Side-chain swaps in a minibinder against a C2orf76 homolog

The surface covered by the starting binder combined a proline-rich stretch, running from a loop into a helix, with a neighboring patch of aromatic and charged side chains. It belonged to the UPF0538 protein C2orf76 homolog isoform X1 from Elasmobranchii, and the sequence used may be one domain of that protein. All complexes here were modeled, so both structures and binding outcomes were predictions rather than measurements.

Target sequence: MSSEKITVTVRLVRSFEHRNFKPVVYHDVNVNQSVKEFLSFLQNDVSSKPGLPPPFRKHTYDTLKIIHQAHGAKTNDLVVSLDNDDQLILKETSTLKEAGVAHETEMAYFKKEDYETYKTNPVVIW

Starting binder sequence: SEREELERRLRELSYLIRDDPVAADNAFFLVQDVRFYILKGRREGKIDKQAIFDILDEQERSILAYSSDPRVNRTFKQIVETAKQIVELAN

Backbone model:
């Protein structure tokens, strides 16, 4: 039994501007695995997850970013903070632990192209 | 209005399955997506109603494959039919 197994929440983001996202909880995540391994796991799990609405299963996700709750600004109204990409976007060559993932960490899982487009004009559509 | 009545019916149908978290969640996103597909079509100058119907049919098939509860299955079919009526009215 590994003492390095954690629970994390992964926010599946289909749209930043429409705030179309769904959290999924993963238990027994090995914090010592690489980010690359975890991304591969998520891709396989999400695409075939029973009960998940088909648009979430079919959407392409390629990037994880830690959702940092300690910021204190109105970033809680956003799907994910637009700041600190260098520190909060997970690098594939790191372990989850090295990337800053810990027990009860929440991360956004999204298509990087959509995120970069949203950052240039971060308008929320109701 | 006819549209407002159909939206009220969607809320009532969603309430009937609120005790099944997966079905309720799927209904929530289905309703949200209908609105956004219609808005997307208006921005692009044409609402592709058949494309929206196909998406709604897939969401129905997905829930029916997941759930064995006849009440959930009947209710979700009604949700999809009601959503299609809203899409049909959109211009």

The 91-residue binder met the target with its second and third helices. The second placed Phe29 among the target's Phe21, Lys22, Pro53 and Phe56, with salt bridges nearby from binder Asp25 to Lys22 and binder Asp33 to Arg14. The third lay along the target's Pro50 to Lys58. Each variant made one swap in the best design so far, initially the starting binder.

The first variant, p.Arg35Thr, was predicted to be harmful. Arg35, on the binder's second helix, had no steady target contact, and with threonine the model found no reliable placement for the binder. The contacts did not explain this, although a β-branched threonine generally suits a helix less well than arginine. The swap was dropped.

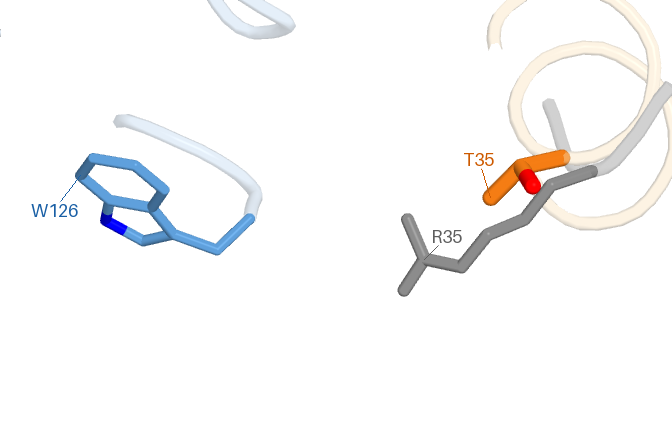
The p.Arg35Thr swap near target Trp126, with the old side chain in gray, the new one in orange and target residues in blue. The close-ups each come from a single predicted structure, whose polar contacts are dashed; the discussion ignores those that don't recur across predictions.

With p.Phe29Leu, the binder was far less likely to bind, by the model. The second-helix phenylalanine had nestled against the target's Phe21, Lys22, Pro53 and Phe56, whereas the leucine variant had no convincing docked position. Leucine is hydrophobic too, but probably lacked the size and flat face to fill this site.

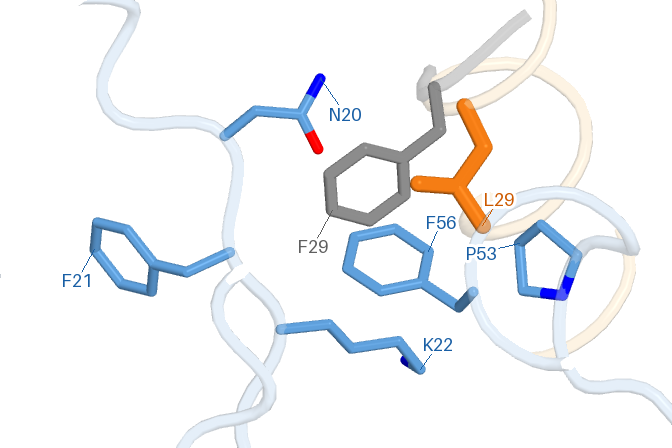
The p.Phe29Leu variant laid onto the earlier design's pose, with target Asn20, Phe21, Lys22, Pro53 and Phe56.

The swap p.Tyr37Leu brought a large predicted loss. Tyr37, also on the second helix, only grazed the target's Arg14 and Pro55, yet its replacement left the binding arrangement uncertain. Such light contact hardly accounted for the result; the tyrosine may have supported the binder's own packing.

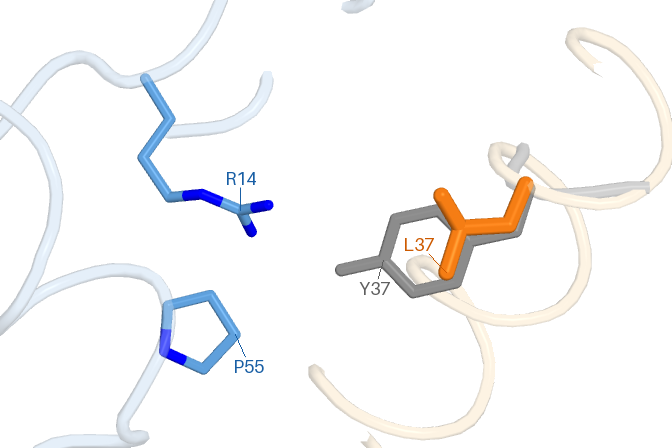
The p.Tyr37Leu variant laid onto the earlier design's pose, with target Arg14 and Pro55.

On the third helix, p.Tyr66Trp was computed to be strongly unfavorable. Tyr66 had rested on the target's Pro50 and Gly51, where the absence of a glycine side chain lets a ring approach the backbone. With tryptophan, no dependable complex emerged, perhaps because the larger ring system fitted that loop poorly.

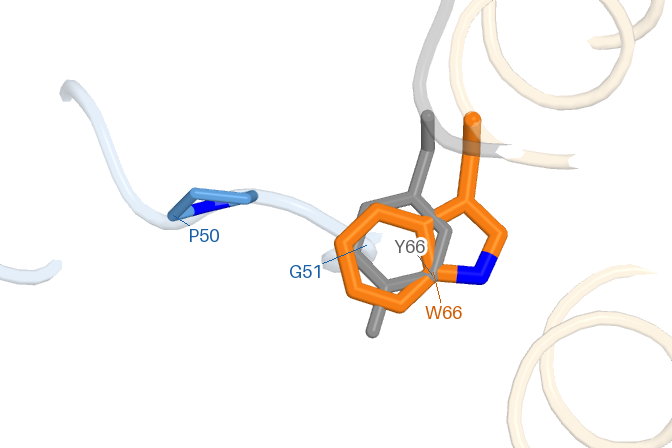
The p.Tyr66Trp swap beside target Pro50 and Gly51.

The variant p.Gln59Tyr gave a large predicted gain. Gln59, on the third helix, had touched the target's Pro54 and Pro55, and tyrosine extended that packing to Pro53. Aromatic faces pair well with proline rings, which plausibly explained the improvement, even though binder Asp33 lost its hydrogen bond to target Asn20. This became the best design so far, and Tyr59 was carried forward.

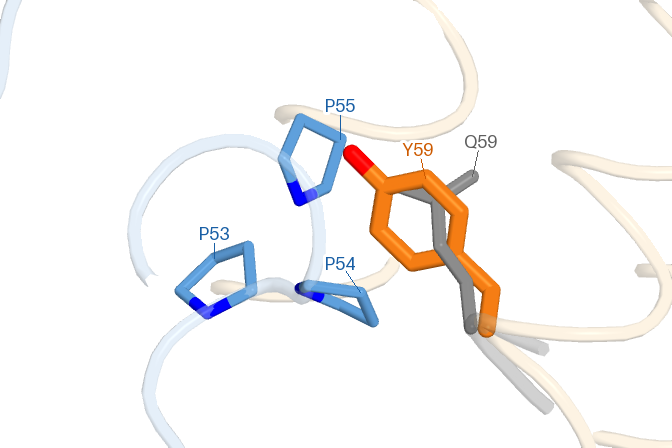
The p.Gln59Tyr swap beside target Pro53, Pro54 and Pro55.

Adding p.Ala51Lys was predicted to be helpful. Neither alanine nor lysine at this third-helix position made steady contact with the target, so any effect was presumably indirect. Elsewhere, binder Phe29 gained packing against target Asn20 and Phe21, and binder Phe36 against Glu17, while binder Ser62 lost its hydrogen bond to Arg57. How the lysine caused these shifts was unclear. The best design so far now carried both Lys51 and Tyr59.

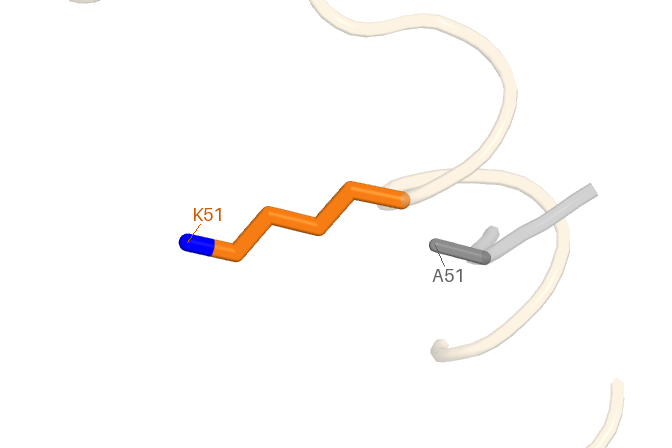
The p.Ala51Lys swap, with no target residue close enough to be drawn.

For p.Asp25Lys, the predicted loss was large. The binder's second-helix Asp25 had formed a salt bridge with target Lys22, and the lysine variant could not be docked with confidence. Reversing the charge removed an attraction and probably set like charges against each other, so aspartate stayed.

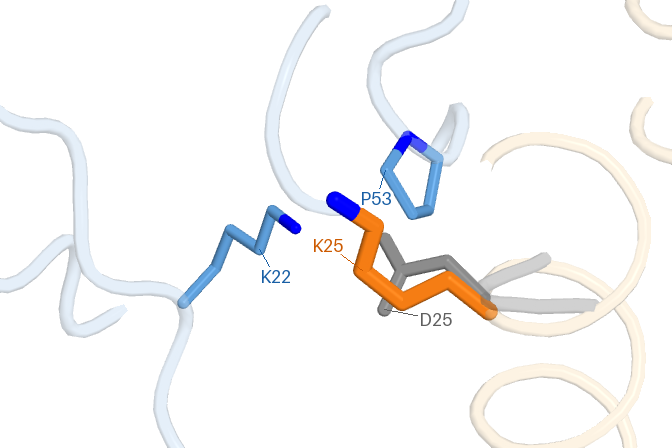
The p.Asp25Lys variant laid onto the earlier design's pose, with target Lys22 and Pro53.

The model made p.Tyr66His far less likely to bind. Histidine kept tyrosine's contact with target Gly51 but not with Pro50. Binder Phe36 also left Glu17 and Ile125, and binder Lys40 lost its salt bridge to Glu17, although the Ser62 hydrogen bond to target Arg57 returned. Since both a smaller and a larger ring had fared badly, this loop seemed to suit tyrosine's particular size and shape.

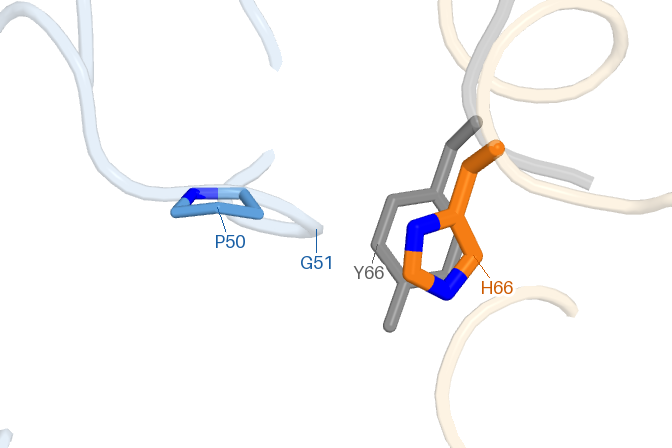
The p.Tyr66His swap beside target Pro50 and Gly51.

The swap p.Tyr59Trp was predicted to be very harmful. Tryptophan still lay against the target's Pro53, Pro54 and Pro55, so the local contacts did not show why. Farther away, binder Phe29 lost its packing on target Phe21, and binder Phe36 on Glu17 and Ile125. The bulkier ring may have shifted the binder enough to loosen its second helix from the target. Tyr59 was kept.

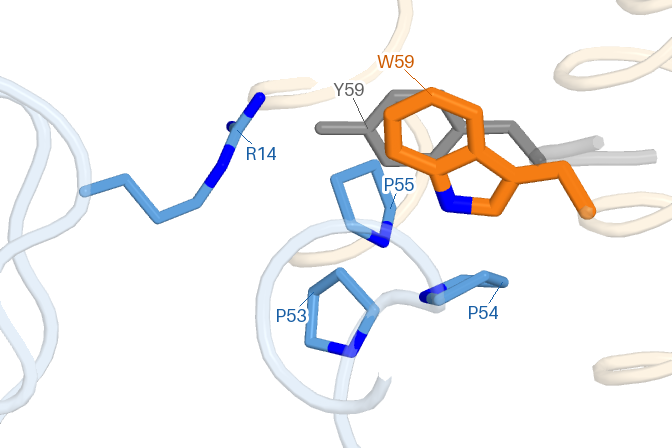
The p.Tyr59Trp swap with target Arg14, Pro53, Pro54 and Pro55.

The variant p.Leu39Lys was predicted to be harmless, but no real improvement. Leu39, on the second helix, had leaned on the target's terminal Trp126. Lysine kept that contact, presumably through its hydrocarbon stem, while also reaching Ile125 and hydrogen-bonding to the Trp126 backbone. Binder Ser62 regained target Arg57, but binder Phe29 lost Phe21. These changes may have offset one another, and Leu39 remained.

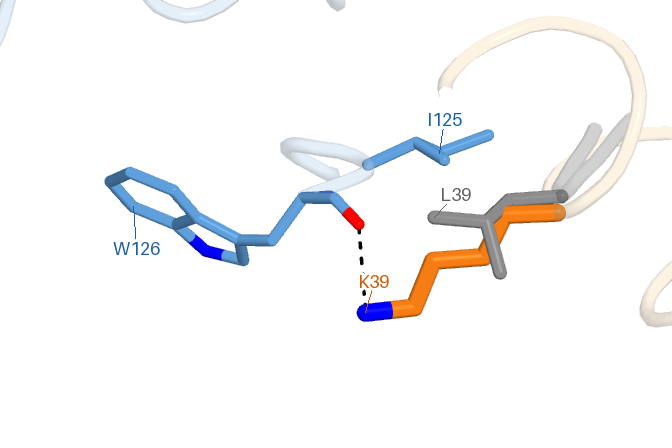
The p.Leu39Lys swap beside target Ile125 and Trp126.

The computed effect of p.Tyr59Val was strongly unfavorable. Tyrosine had spanned the target's Pro53 to Pro55, while valine left the model without a trustworthy binding position. A short, branched side chain probably could not cover the prolines, suggesting that hydrophobicity alone was not enough.

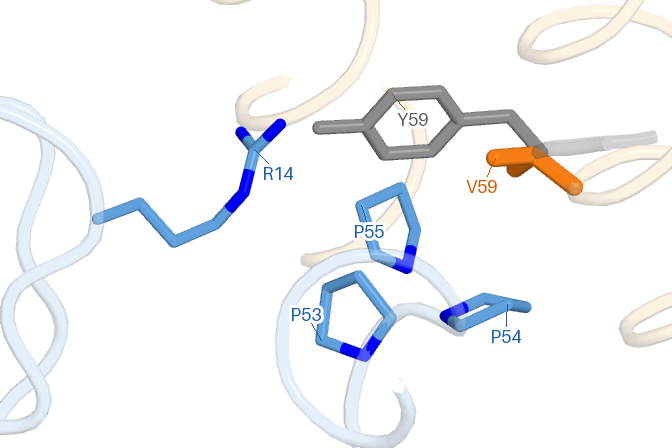
The p.Tyr59Val swap with target Arg14, Pro53, Pro54 and Pro55.

A large predicted loss followed p.Asn26Gln. Like asparagine, glutamine at this second-helix position hydrogen-bonded to the backbone of target Gly51 and touched Pro53. However, binder Phe29 lost target Asn20 and binder Phe36 lost Glu17 and Ile125, while the bond from Ser62 to target Arg57 reappeared. Keeping the same backbone bond with an extra methylene may have displaced the helix. Asn26 stayed.

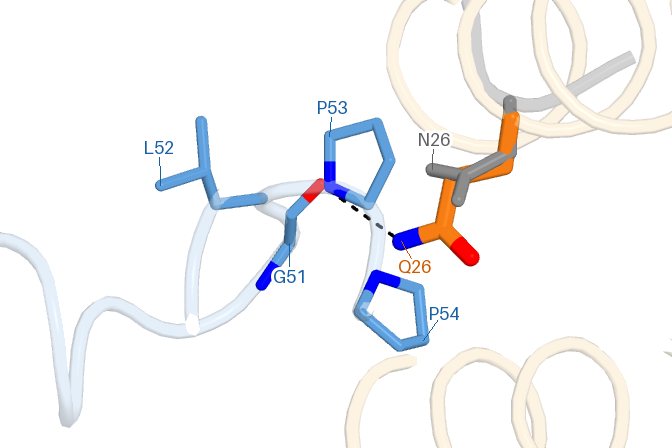
The p.Asn26Gln swap with target Gly51, Leu52, Pro53 and Pro54.

With p.Tyr59Thr, the binder was less likely to bind, by the model. Threonine reached only Pro54 of the target prolines that tyrosine had covered. Binder Phe29 lost Asn20, and binder Phe36 and Lys40 both lost Glu17, though Ser62 again bonded to target Arg57. Short reach was a likely cause, but the contacts did not reveal why threonine cost less than the similarly sized valine.

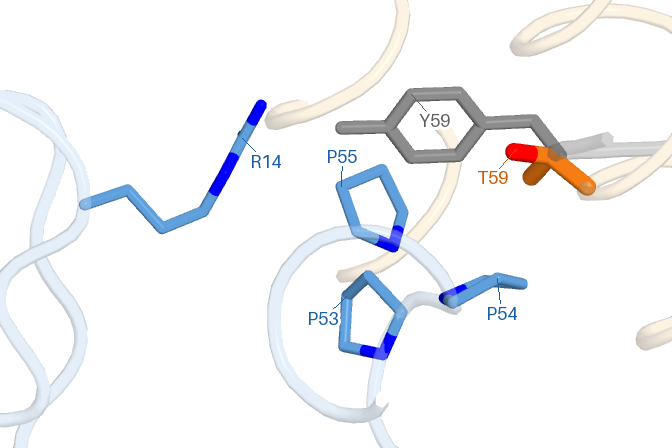
The p.Tyr59Thr swap with target Arg14, Pro53, Pro54 and Pro55.

The swap p.Tyr37Trp was computed to be highly unfavorable. In the best design so far, Tyr37 just brushed target His18, and tryptophan held no steady target contact. Binder Phe29 lost Phe21 and binder Phe36 lost Glu17 and Ile125, while Ser62 recovered target Arg57. Together with the leucine result, this suggested a structural role for the tyrosine that its target contacts did not capture.

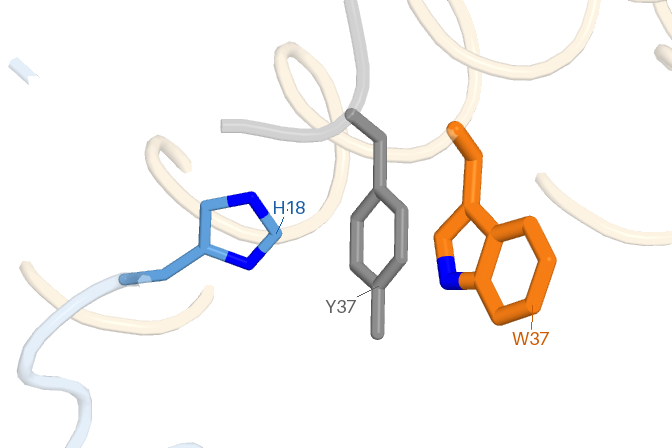
The p.Tyr37Trp swap near target His18.

The variant p.Asp25Ile was predicted to be severely harmful. The salt bridge to target Lys22 gave way to a glancing touch, and binder Phe29 lost Phe21, although Ser62 bonded to target Arg57 once more. Isoleucine carries no charge, so this result and the earlier lysine swap together pointed to the value of the acidic group itself.

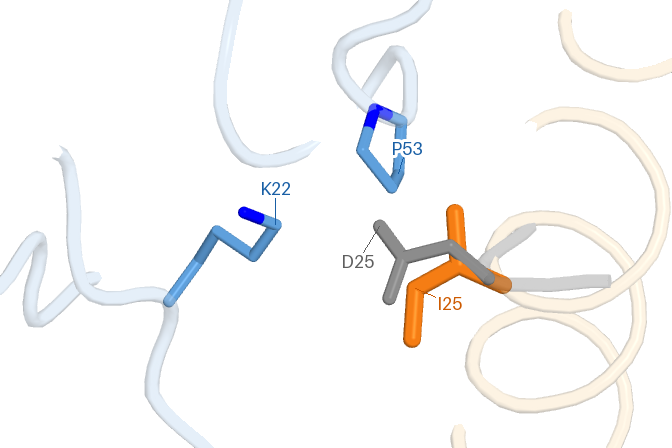
The p.Asp25Ile swap with target Lys22 and Pro53.

Tried in the design carrying Lys51 and Tyr59, p.Phe29Leu again gave a large predicted loss. Here phenylalanine had contacted the target's Asn20, Phe21, Lys22, Pro53 and Phe56, and with leucine the binder's placement was again unresolved. The retained swaps evidently could not make up for the missing ring.

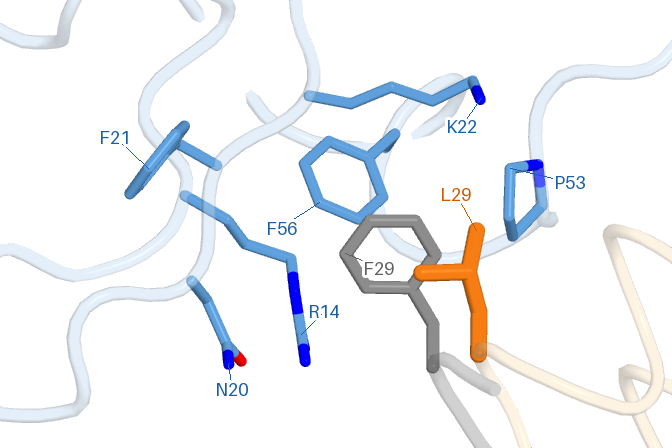
The p.Phe29Leu variant laid onto the earlier design's pose, with target Arg14, Asn20, Phe21, Lys22, Pro53 and Phe56.

The swap p.Arg43Lys was computed to be unfavorable. Arg43, on the second helix, had lain against target Ile125, whereas lysine made no lasting contact. Binder Phe36 lost Glu17 and Ile125 and binder Leu39 lost Trp126, while Ser62 regained target Arg57. The charge was unchanged, so arginine's reach and flat guanidinium group probably helped hold the target's tail. Arg43 was kept.

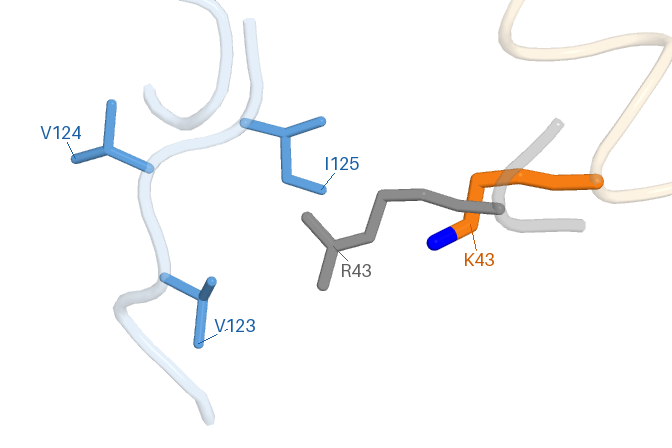
The p.Arg43Lys swap with target Val123, Val124 and Ile125.

The best design overall was p.Ala51Lys/p.Gln59Tyr. By the model it was far more likely to bind than the starting binder, and its interface was predicted with confidence.

Final binder sequence: SEREELERRLRELSYLIRDDPVAADNAFFLVQDVRFYILKGRREGKIDKQKIFDILDEYERSILAYSSDPRVNRTFKQIVETAKQIVELAN

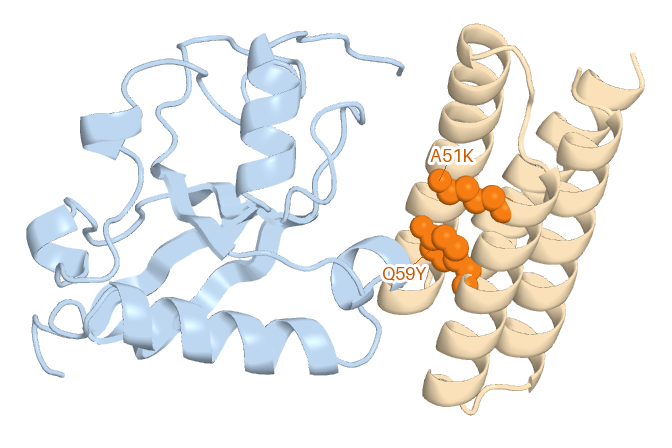
The whole final complex, with the target in pale blue, the binder in pale orange and the side chains changed by p.Ala51Lys/p.Gln59Tyr as orange spheres.

The predictions favored closely fitted aromatic rings on this target: binder Phe29 in the site around Phe21, Pro53 and Phe56, Tyr59 across Pro53 to Pro55, and Tyr66 on Pro50 and Gly51. They also favored an acid at binder position 25 facing target Lys22, and the short amide of Asn26 at the target's Gly51 backbone. Toward the target's tail, arginine was preferred to lysine at binder position 43, while position 39 accepted leucine or lysine. Binder Phe36 packed on Glu17, His18, Ile125 and Trp126, and binder Asp33, Lys40 and Glu58 paired with Arg14, Glu17 and Lys58 respectively, but none of these binder positions was varied.

The predictions argued against shrinking the ring at binder positions 29, 59 or 66, using tryptophan at 37, 59 or 66, removing the charge at 25, or lengthening 26. Positions with little direct contact at the outset still mattered, with Arg35, Tyr37 and Lys51 each preferred to the alternatives tried. The hydrogen bond from binder Ser62 to target Arg57 appeared in many poorer variants and was absent from the final design, so the predictions gave no reason to pursue it at the expense of the aromatic packing.